Scientist: How can a nanobody grip a surface where exposed hydrophobic side chains on beta strands lie beside charged and polar groups that are costly to strip of water? The target is a DUF493 domain-containing protein from Acidobacteriota.

Its sequence is: MTTCPRPEQTFPQRVPFKIIGRGADMDPAAMAALIQTHLGPQPEADRAHGTAAKGAYTSYTFWVTLPHADAEAPLRAALQGLPGVVMQL

The starting nanobody is: QLQLQESGPGLVKPSETLSLTCTVSGGSVLTVGYVLGWIRQPPGKGLEWIGHIFYSGYTNYNPSLENRVTISVDTSKNQFSLKLSSVTAADTAVYYCARIDIAYLEISHRGQGTLVTVSS

Computed backbone of the complex, before any changes:
């Protein structure tokens, strides 16, 4: 069986991406570069990221504008491959 | 009002695959900005996150379980599922499905939970 179509949502849509891992090994500039490569230039207000730390882990939050539903998975796969990334939300 | 309900066998034999389904009502199983996940609580222990799936179908699993876990979605039935292979008694737990709001990092909805016992 092929995968059923995802429920329709309105695009473009601004959504949060949280990238979680060991802060010493992660580089938010590389994350921003991947976002731009996959999605194009982001609005000026969204080029900065949030940062939070808990114990050995750091969370980077990027608000990204997804142009279409199919844009999310390739970007998440690319982000997962960056050094130090453990989990995404 | 959106609701989640777990279903599946309550008894699974060691070495077999635990299979659960979460049925979503009152809303779509997949929504941008939310993830759908599975968590469990072994008897007398704390909650353990198993994994979650995004609107796009991308999955993220607990590294301690990732070799044994598959989470999938059937949008035609408005359901998502958990398969955990090669179970042992350590996998006995109450299993919950949950919907998480990414922006606030909080469970927006959780099922009532279903006990799965792994026993010969």

Colleague: All structures and effects here come from computation, not experiment. Numbering is sequential along each chain, not by an antibody scheme. Initially, the binder's CDR1 lies against the target's N-terminal stretch, CDR2 spans a helix and the C-terminal strand, and CDR3 rests on the sheet.

Scientist: What does leucine in place of the binder's Tyr55 do?

Colleague: Predicted affinity falls. This CDR2 tyrosine touches target Arg6, Gln9, Phe11 and Ala69 and hydrogen-bonds to the Pro7 backbone. The mutant has no reliable pose, but leucine may be a poor substitute for a flat ring.

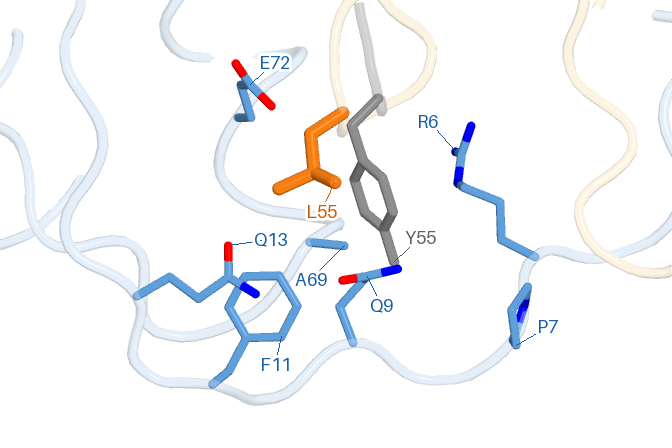
Leucine (orange) in place of Tyr55 (gray), with target residues including Arg6, Pro7 and Phe11 in blue. Only one of the repeated predictions is pictured each time, with dashes for its possible hydrogen bonds; some don't hold up in repeat predictions, and the text doesn't count them.

Scientist: What about glutamate in place of Phe54, asparagine in place of Tyr55 and isoleucine in place of Leu105?

Colleague: That mutant ranks worse. Phe54 in CDR2 meets target Glu72, Arg76, Gln88 and Leu89, while Leu105 in CDR3 meets target Lys18 and Leu89. Losing two neighboring rings may hurt, but the new contacts are uncertain and no mutation is isolated.

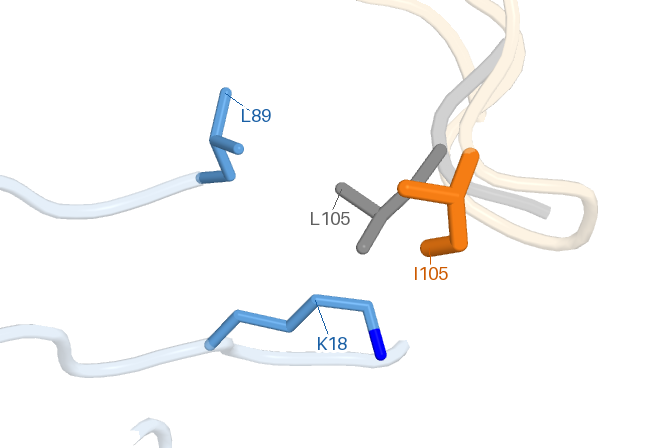
Isoleucine in place of Leu105, overlaid on the earlier pose beside target Lys18 and Leu89.

Scientist: And alanine in place of Tyr55?

Colleague: It is a poorer predicted binder than the start. Its placement is unresolved, though a methyl group presumably cannot cover target Phe11 and Ala69 as the ring does.

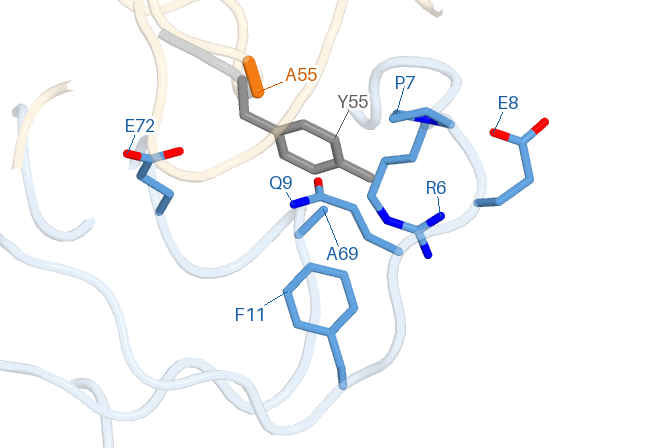
Alanine in place of Tyr55, near target Pro7, Phe11 and Ala69.

Scientist: How about tyrosine in place of Thr31, threonine in place of Tyr58 and asparagine in place of Ile102?

Colleague: The modelled interface deteriorates. In the incumbent, the best design so far, Thr31 in CDR1 grazes target Gln9, Tyr58 in CDR2 lies on the target helix at Ala73, Arg76 and Ala77, and Ile102 in CDR3 covers target Pro16 and Leu89. Lost hydrophobic packing is plausible, but there is no dependable pose to check.

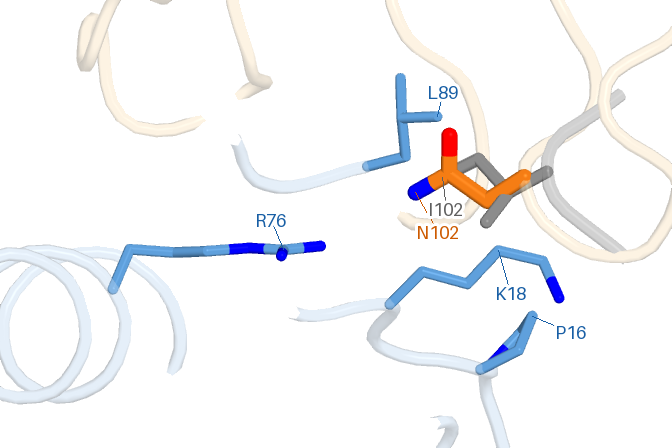
Asparagine in place of Ile102, near target Pro16, Lys18 and Leu89.

Scientist: What happens with phenylalanine in place of Tyr55?

Colleague: Predicted affinity rises, making this the incumbent. The ring keeps target Gln9, Phe11 and Ala69 and adds Glu72. It gives up target Arg6 and the Pro7 hydrogen bond, and binder Ser28 and Leu30 also release that stretch. The ring apparently matters more than its hydroxyl.

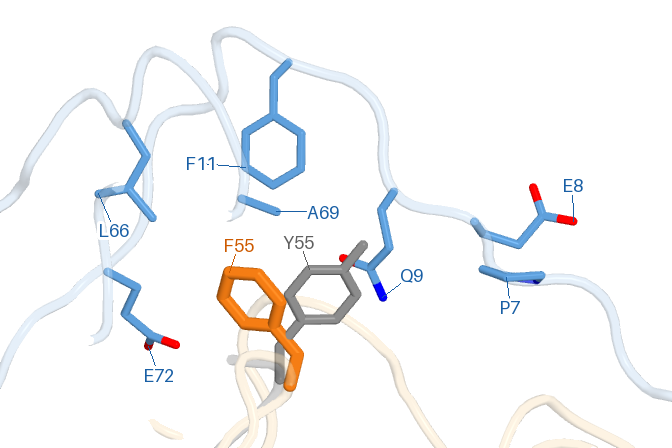
Phenylalanine in place of Tyr55, near target Gln9, Phe11, Ala69 and Glu72.

Scientist: And valine in place of Ile102 with methionine in place of Leu105?

Colleague: The pair ranks better and is carried forward. Valine keeps the incumbent's contacts with target Pro16, Lys18 and Leu89, while methionine keeps Lys18 but leaves Leu89. These contacts do not explain the gain.

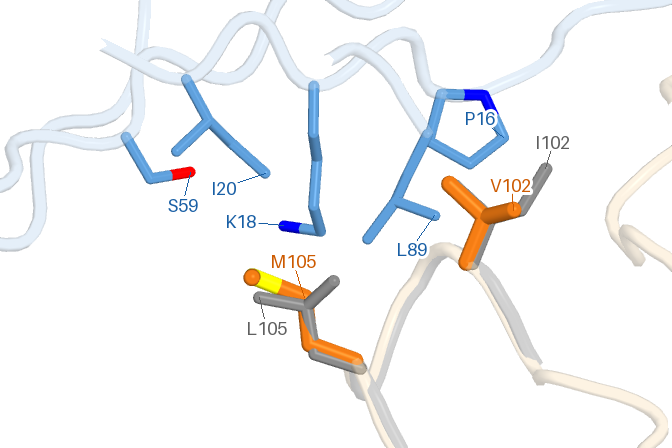
Valine in place of Ile102 and methionine in place of Leu105, near target Pro16, Lys18 and Leu89.

Scientist: What does valine in place of Phe54 do?

Colleague: Predicted affinity falls sharply. No convincing pose emerges, and in this background the smaller side chain may fail to bridge the target's helix and C-terminal strand.

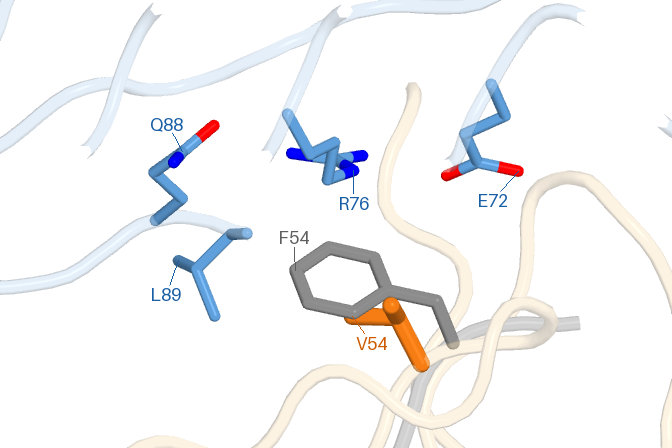
Valine in place of Phe54, near target Glu72, Arg76, Gln88 and Leu89.

Scientist: How about methionine in place of Ser56, aspartate in place of Asn60 and leucine in place of Val102?

Colleague: This is a far poorer predicted binder. In the incumbent's CDR2, Ser56 hydrogen-bonds to target Glu72, and Asn60 to target Gln80 and the Gln88 backbone. Neither methionine's side chain nor aspartate's can donate such bonds, which may matter, but the pose is uncertain and leucine could contribute.

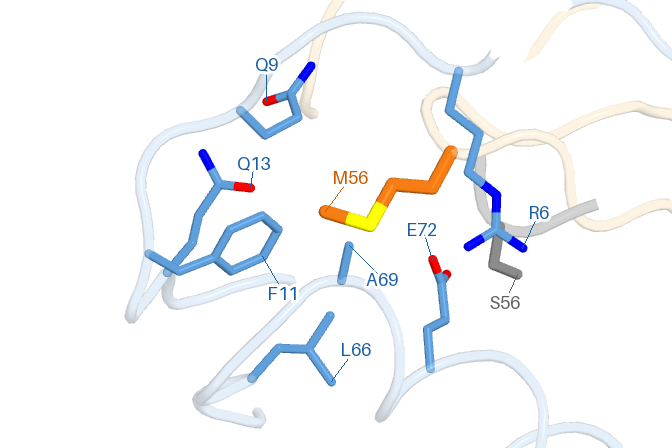
Methionine in place of Ser56, near target Phe11, Ala69 and Glu72.

Scientist: What about leucine in place of Phe54, tyrosine in place of Phe55 and threonine in place of Ser108?

Colleague: It ranks far worse, with no trustworthy placement. It removes the ring against target Arg76 and Leu89 and restores the less favored tyrosine. Those seem likelier causes than the CDR3 mutation, since Ser108 has no stable target contact.

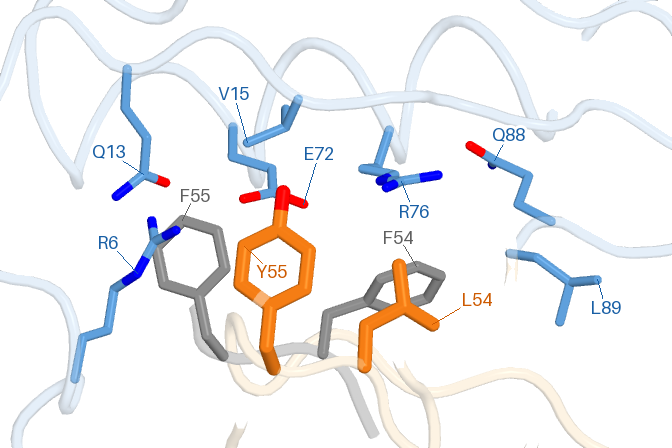
Tyrosine in place of Phe55 and leucine in place of Phe54, near target Glu72, Arg76 and Leu89.

Scientist: And tyrosine in place of Phe54?

Colleague: The modelled interface deteriorates greatly. The added hydroxyl may be crowded or poorly solvated between target Glu72 and Leu89, though no reliable pose confirms that.

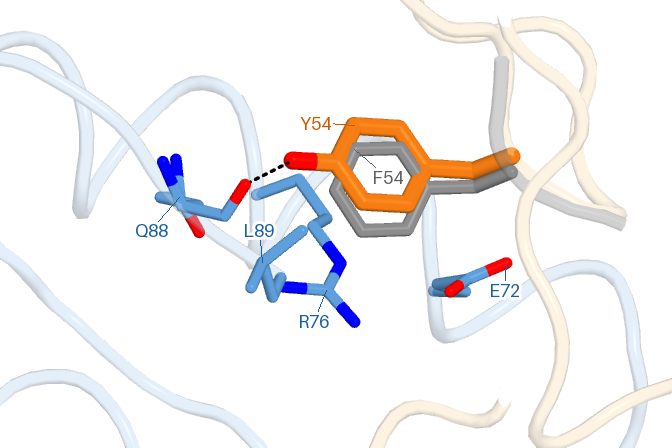
Tyrosine in place of Phe54, near target Glu72, Arg76, Gln88 and Leu89.

Scientist: What comes of glycine in place of Val32 with phenylalanine in place of Tyr58?

Colleague: Predicted affinity falls. In CDR1, glycine trades packing against target Gln13 and Val15 for a backbone hydrogen bond to Gln9. Phenylalanine keeps target Arg76 and Ala77 but loses Ala73. Reduced packing or a floppier loop could be responsible.

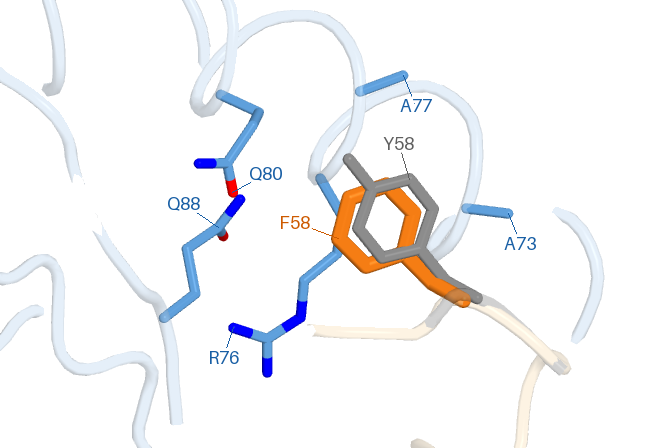
Phenylalanine in place of Tyr58, near target Ala73, Arg76 and Ala77.

Scientist: How about serine in place of Leu30, valine in place of Phe54 and valine in place of Ala103?

Colleague: The modelled interface improves, and all three enter the incumbent. Leu30 in CDR1 only brushes target Gln9, and serine makes no lasting contact here. Val54 keeps just target Arg76 and Leu89. In CDR3, Val103 retains target Trp63 and adds Pro16 and a backbone hydrogen bond to Lys18.

Elsewhere, binder Val35 reaches target Leu89, Met105 reaches target Ile20, and Tyr58 hydrogen-bonds to target Gln80. Binder His52 loses target Met87, and Phe55 loses target Phe11 and Leu66. The grip seems to shift toward the sheet, which may explain why Val54 is tolerated in this company but not alone.

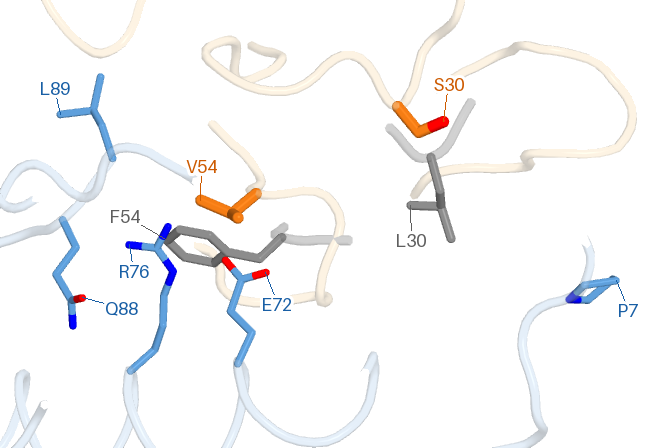
Valine in place of Phe54 and serine in place of Leu30, with target Pro7, Arg76 and Leu89.

Scientist: And glutamate in place of Tyr58 with tryptophan in place of Val103?

Colleague: The mutant ranks far worse and cannot be placed with confidence. Glutamate removes the ring lying on target Arg76, Gln80 and Gln88, while tryptophan may be too bulky beside target Pro16 and Trp63. Either could account for it.

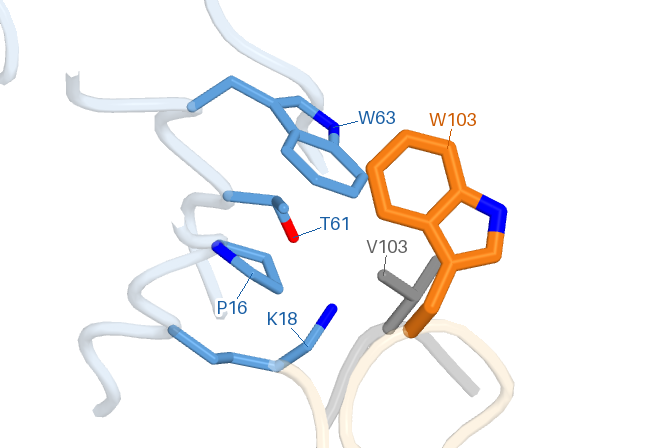
Tryptophan in place of Val103, overlaid on the earlier pose beside target Pro16, Lys18 and Trp63.

Scientist: What does arginine in place of Val54 do?

Colleague: It gives a poorer predicted binder. Arginine adds a salt bridge to target Glu72, a hydrogen bond to the Pro16 backbone and packing on Phe17, and binder Ser30 and His52 gain contacts too. However, it sits close to target Arg76, so repulsion and the cost of burying charge may outweigh those additions.

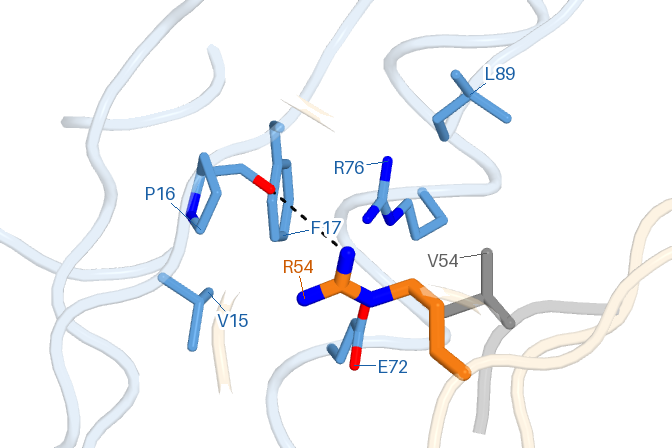
Arginine in place of Val54, near target Pro16, Phe17, Glu72 and Arg76.

Scientist: What about phenylalanine in place of Tyr58 by itself?

Colleague: Predicted affinity rises, and the mutation is kept. The ring still lies on target Arg76, Gln80 and Gln88 without the Gln80 hydrogen bond, and binder His52 regains target Met87. Perhaps that bond does not repay desolvating the hydroxyl. This casts suspicion on Gly32 in the earlier pairing, although the background differs.

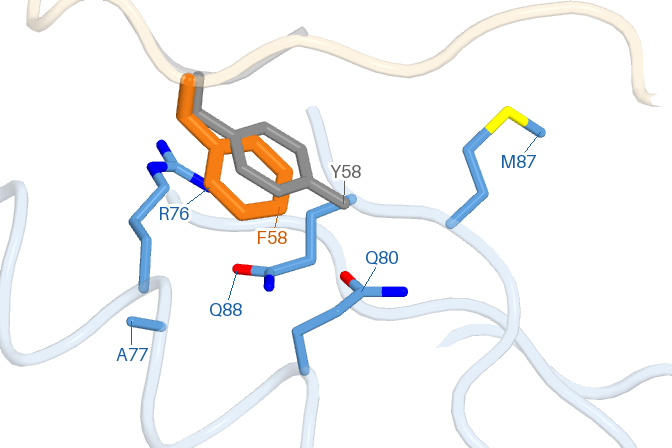
Phenylalanine in place of Tyr58, near target Arg76, Gln80, Met87 and Gln88.

Scientist: And asparagine in place of Asp101?

Colleague: It ranks about the same, so the incumbent stays. Neither side chain at this CDR3 position steadily touches the target, probably leaving the charge little to influence.

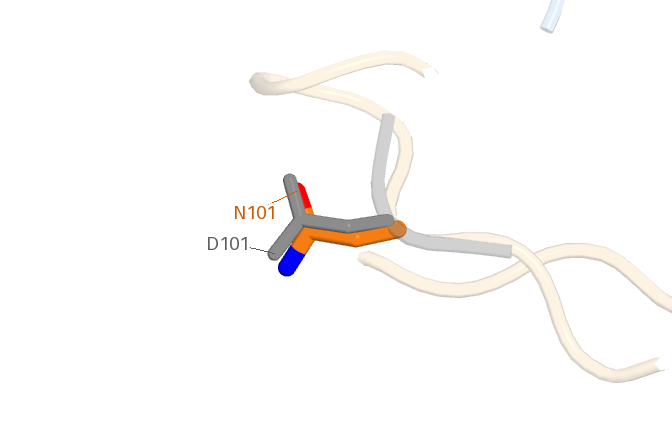
Asparagine in place of Asp101, with no target residue close enough to draw.

Scientist: How about phenylalanine in place of Val54 with alanine in place of Phe55?

Colleague: Predicted affinity falls steeply, and the pose is unresolved. Phe55 now only skims target Gln9, so its contacts explain little. It might support the loop's shape, or a ring at binder position 54 might no longer fit against target Arg76 and Leu89.

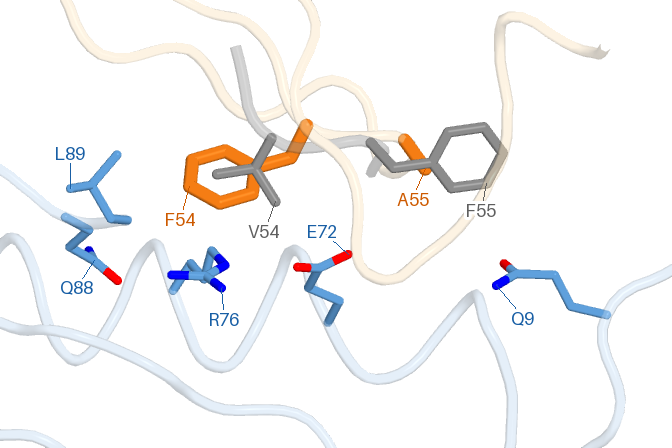
Phenylalanine in place of Val54 and alanine in place of Phe55, near target Gln9, Arg76 and Leu89.

Scientist: What happens with lysine in place of Glu106?

Colleague: Predicted affinity is essentially unchanged, and the mutation is not kept. Binder Val32 loses target Gln13, but neither residue at this CDR3 position engages the target consistently, which may be why reversing the charge is tolerated.

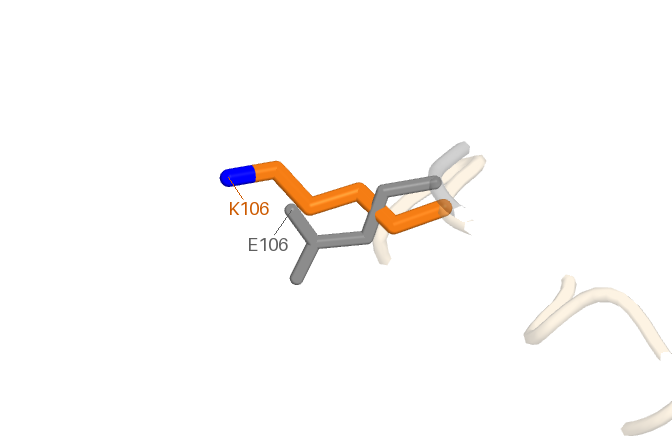
Lysine in place of Glu106, with no target residue close enough to draw.

Scientist: And serine in place of Phe58, threonine in place of Ile100 and valine in place of Met105?

Colleague: The modelled interface deteriorates severely. Serine loses the ring's contacts with target Arg76, Gln80 and Gln88. In CDR3, threonine loses a faint touch on target Leu89, and valine keeps target Lys18 but not Ile20. All three shed packing, so the blame may be shared.

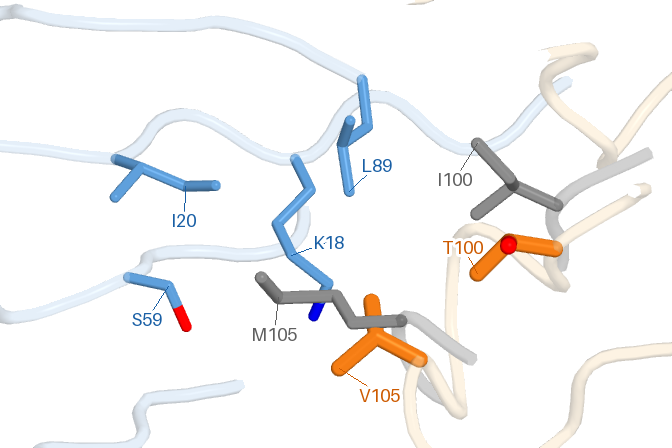
Valine in place of Met105 and threonine in place of Ile100, near target Lys18, Ile20 and Leu89.

Scientist: Which design is best overall?

Colleague: The one carrying Ser30, Val54, Phe55, Phe58, Val102, Val103 and Met105. It ranks far better than the start, with moderate confidence in its predicted interface.

Its sequence is: QLQLQESGPGLVKPSETLSLTCTVSGGSVSTVGYVLGWIRQPPGKGLEWIGHIVFSGFTNYNPSLENRVTISVDTSKNQFSLKLSSVTAADTAVYYCARIDVVYMEISHRGQGTLVTVSS

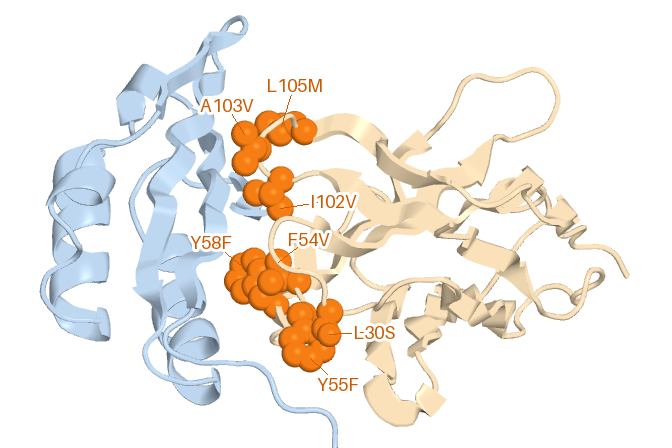
The final complex, with the target pale blue, the binder pale orange and side chains that differ from the start as orange spheres.

Scientist: So what does this target want from a binder?

Colleague: The predictions favor modestly sized hydrophobic side chains over its strands: binder Val32 on target Gln13 and Val15, Val35 and Val102 on target Leu89, Val103 on target Pro16 and Trp63, and Met105 along target Lys18 and Ile20. Binder Trp49, His52 and Asn60 surround target Met87, the latter two hydrogen-bonding to the target's Gln88 backbone.

Along the helix, they favor binder Ser56 beside target Glu72 and phenylalanine at binder position 58. Phenylalanine also fares best at 55, despite little contact in the end. Position 54 suits a nonpolar residue whose size depends on context, with valine favored only alongside Ser30 and Val103.

The predictions discourage arginine or tyrosine at 54 and removing the ring at 55, as well as the combinations that remove the ring at 58, put tryptophan at 103 or replace the hydrogen-bond donors at 56 and 60. Charge changes at 101 and 106 offer little. Overall, they favor well-fitted nonpolar packing and backbone hydrogen bonds over extra hydroxyls or charges.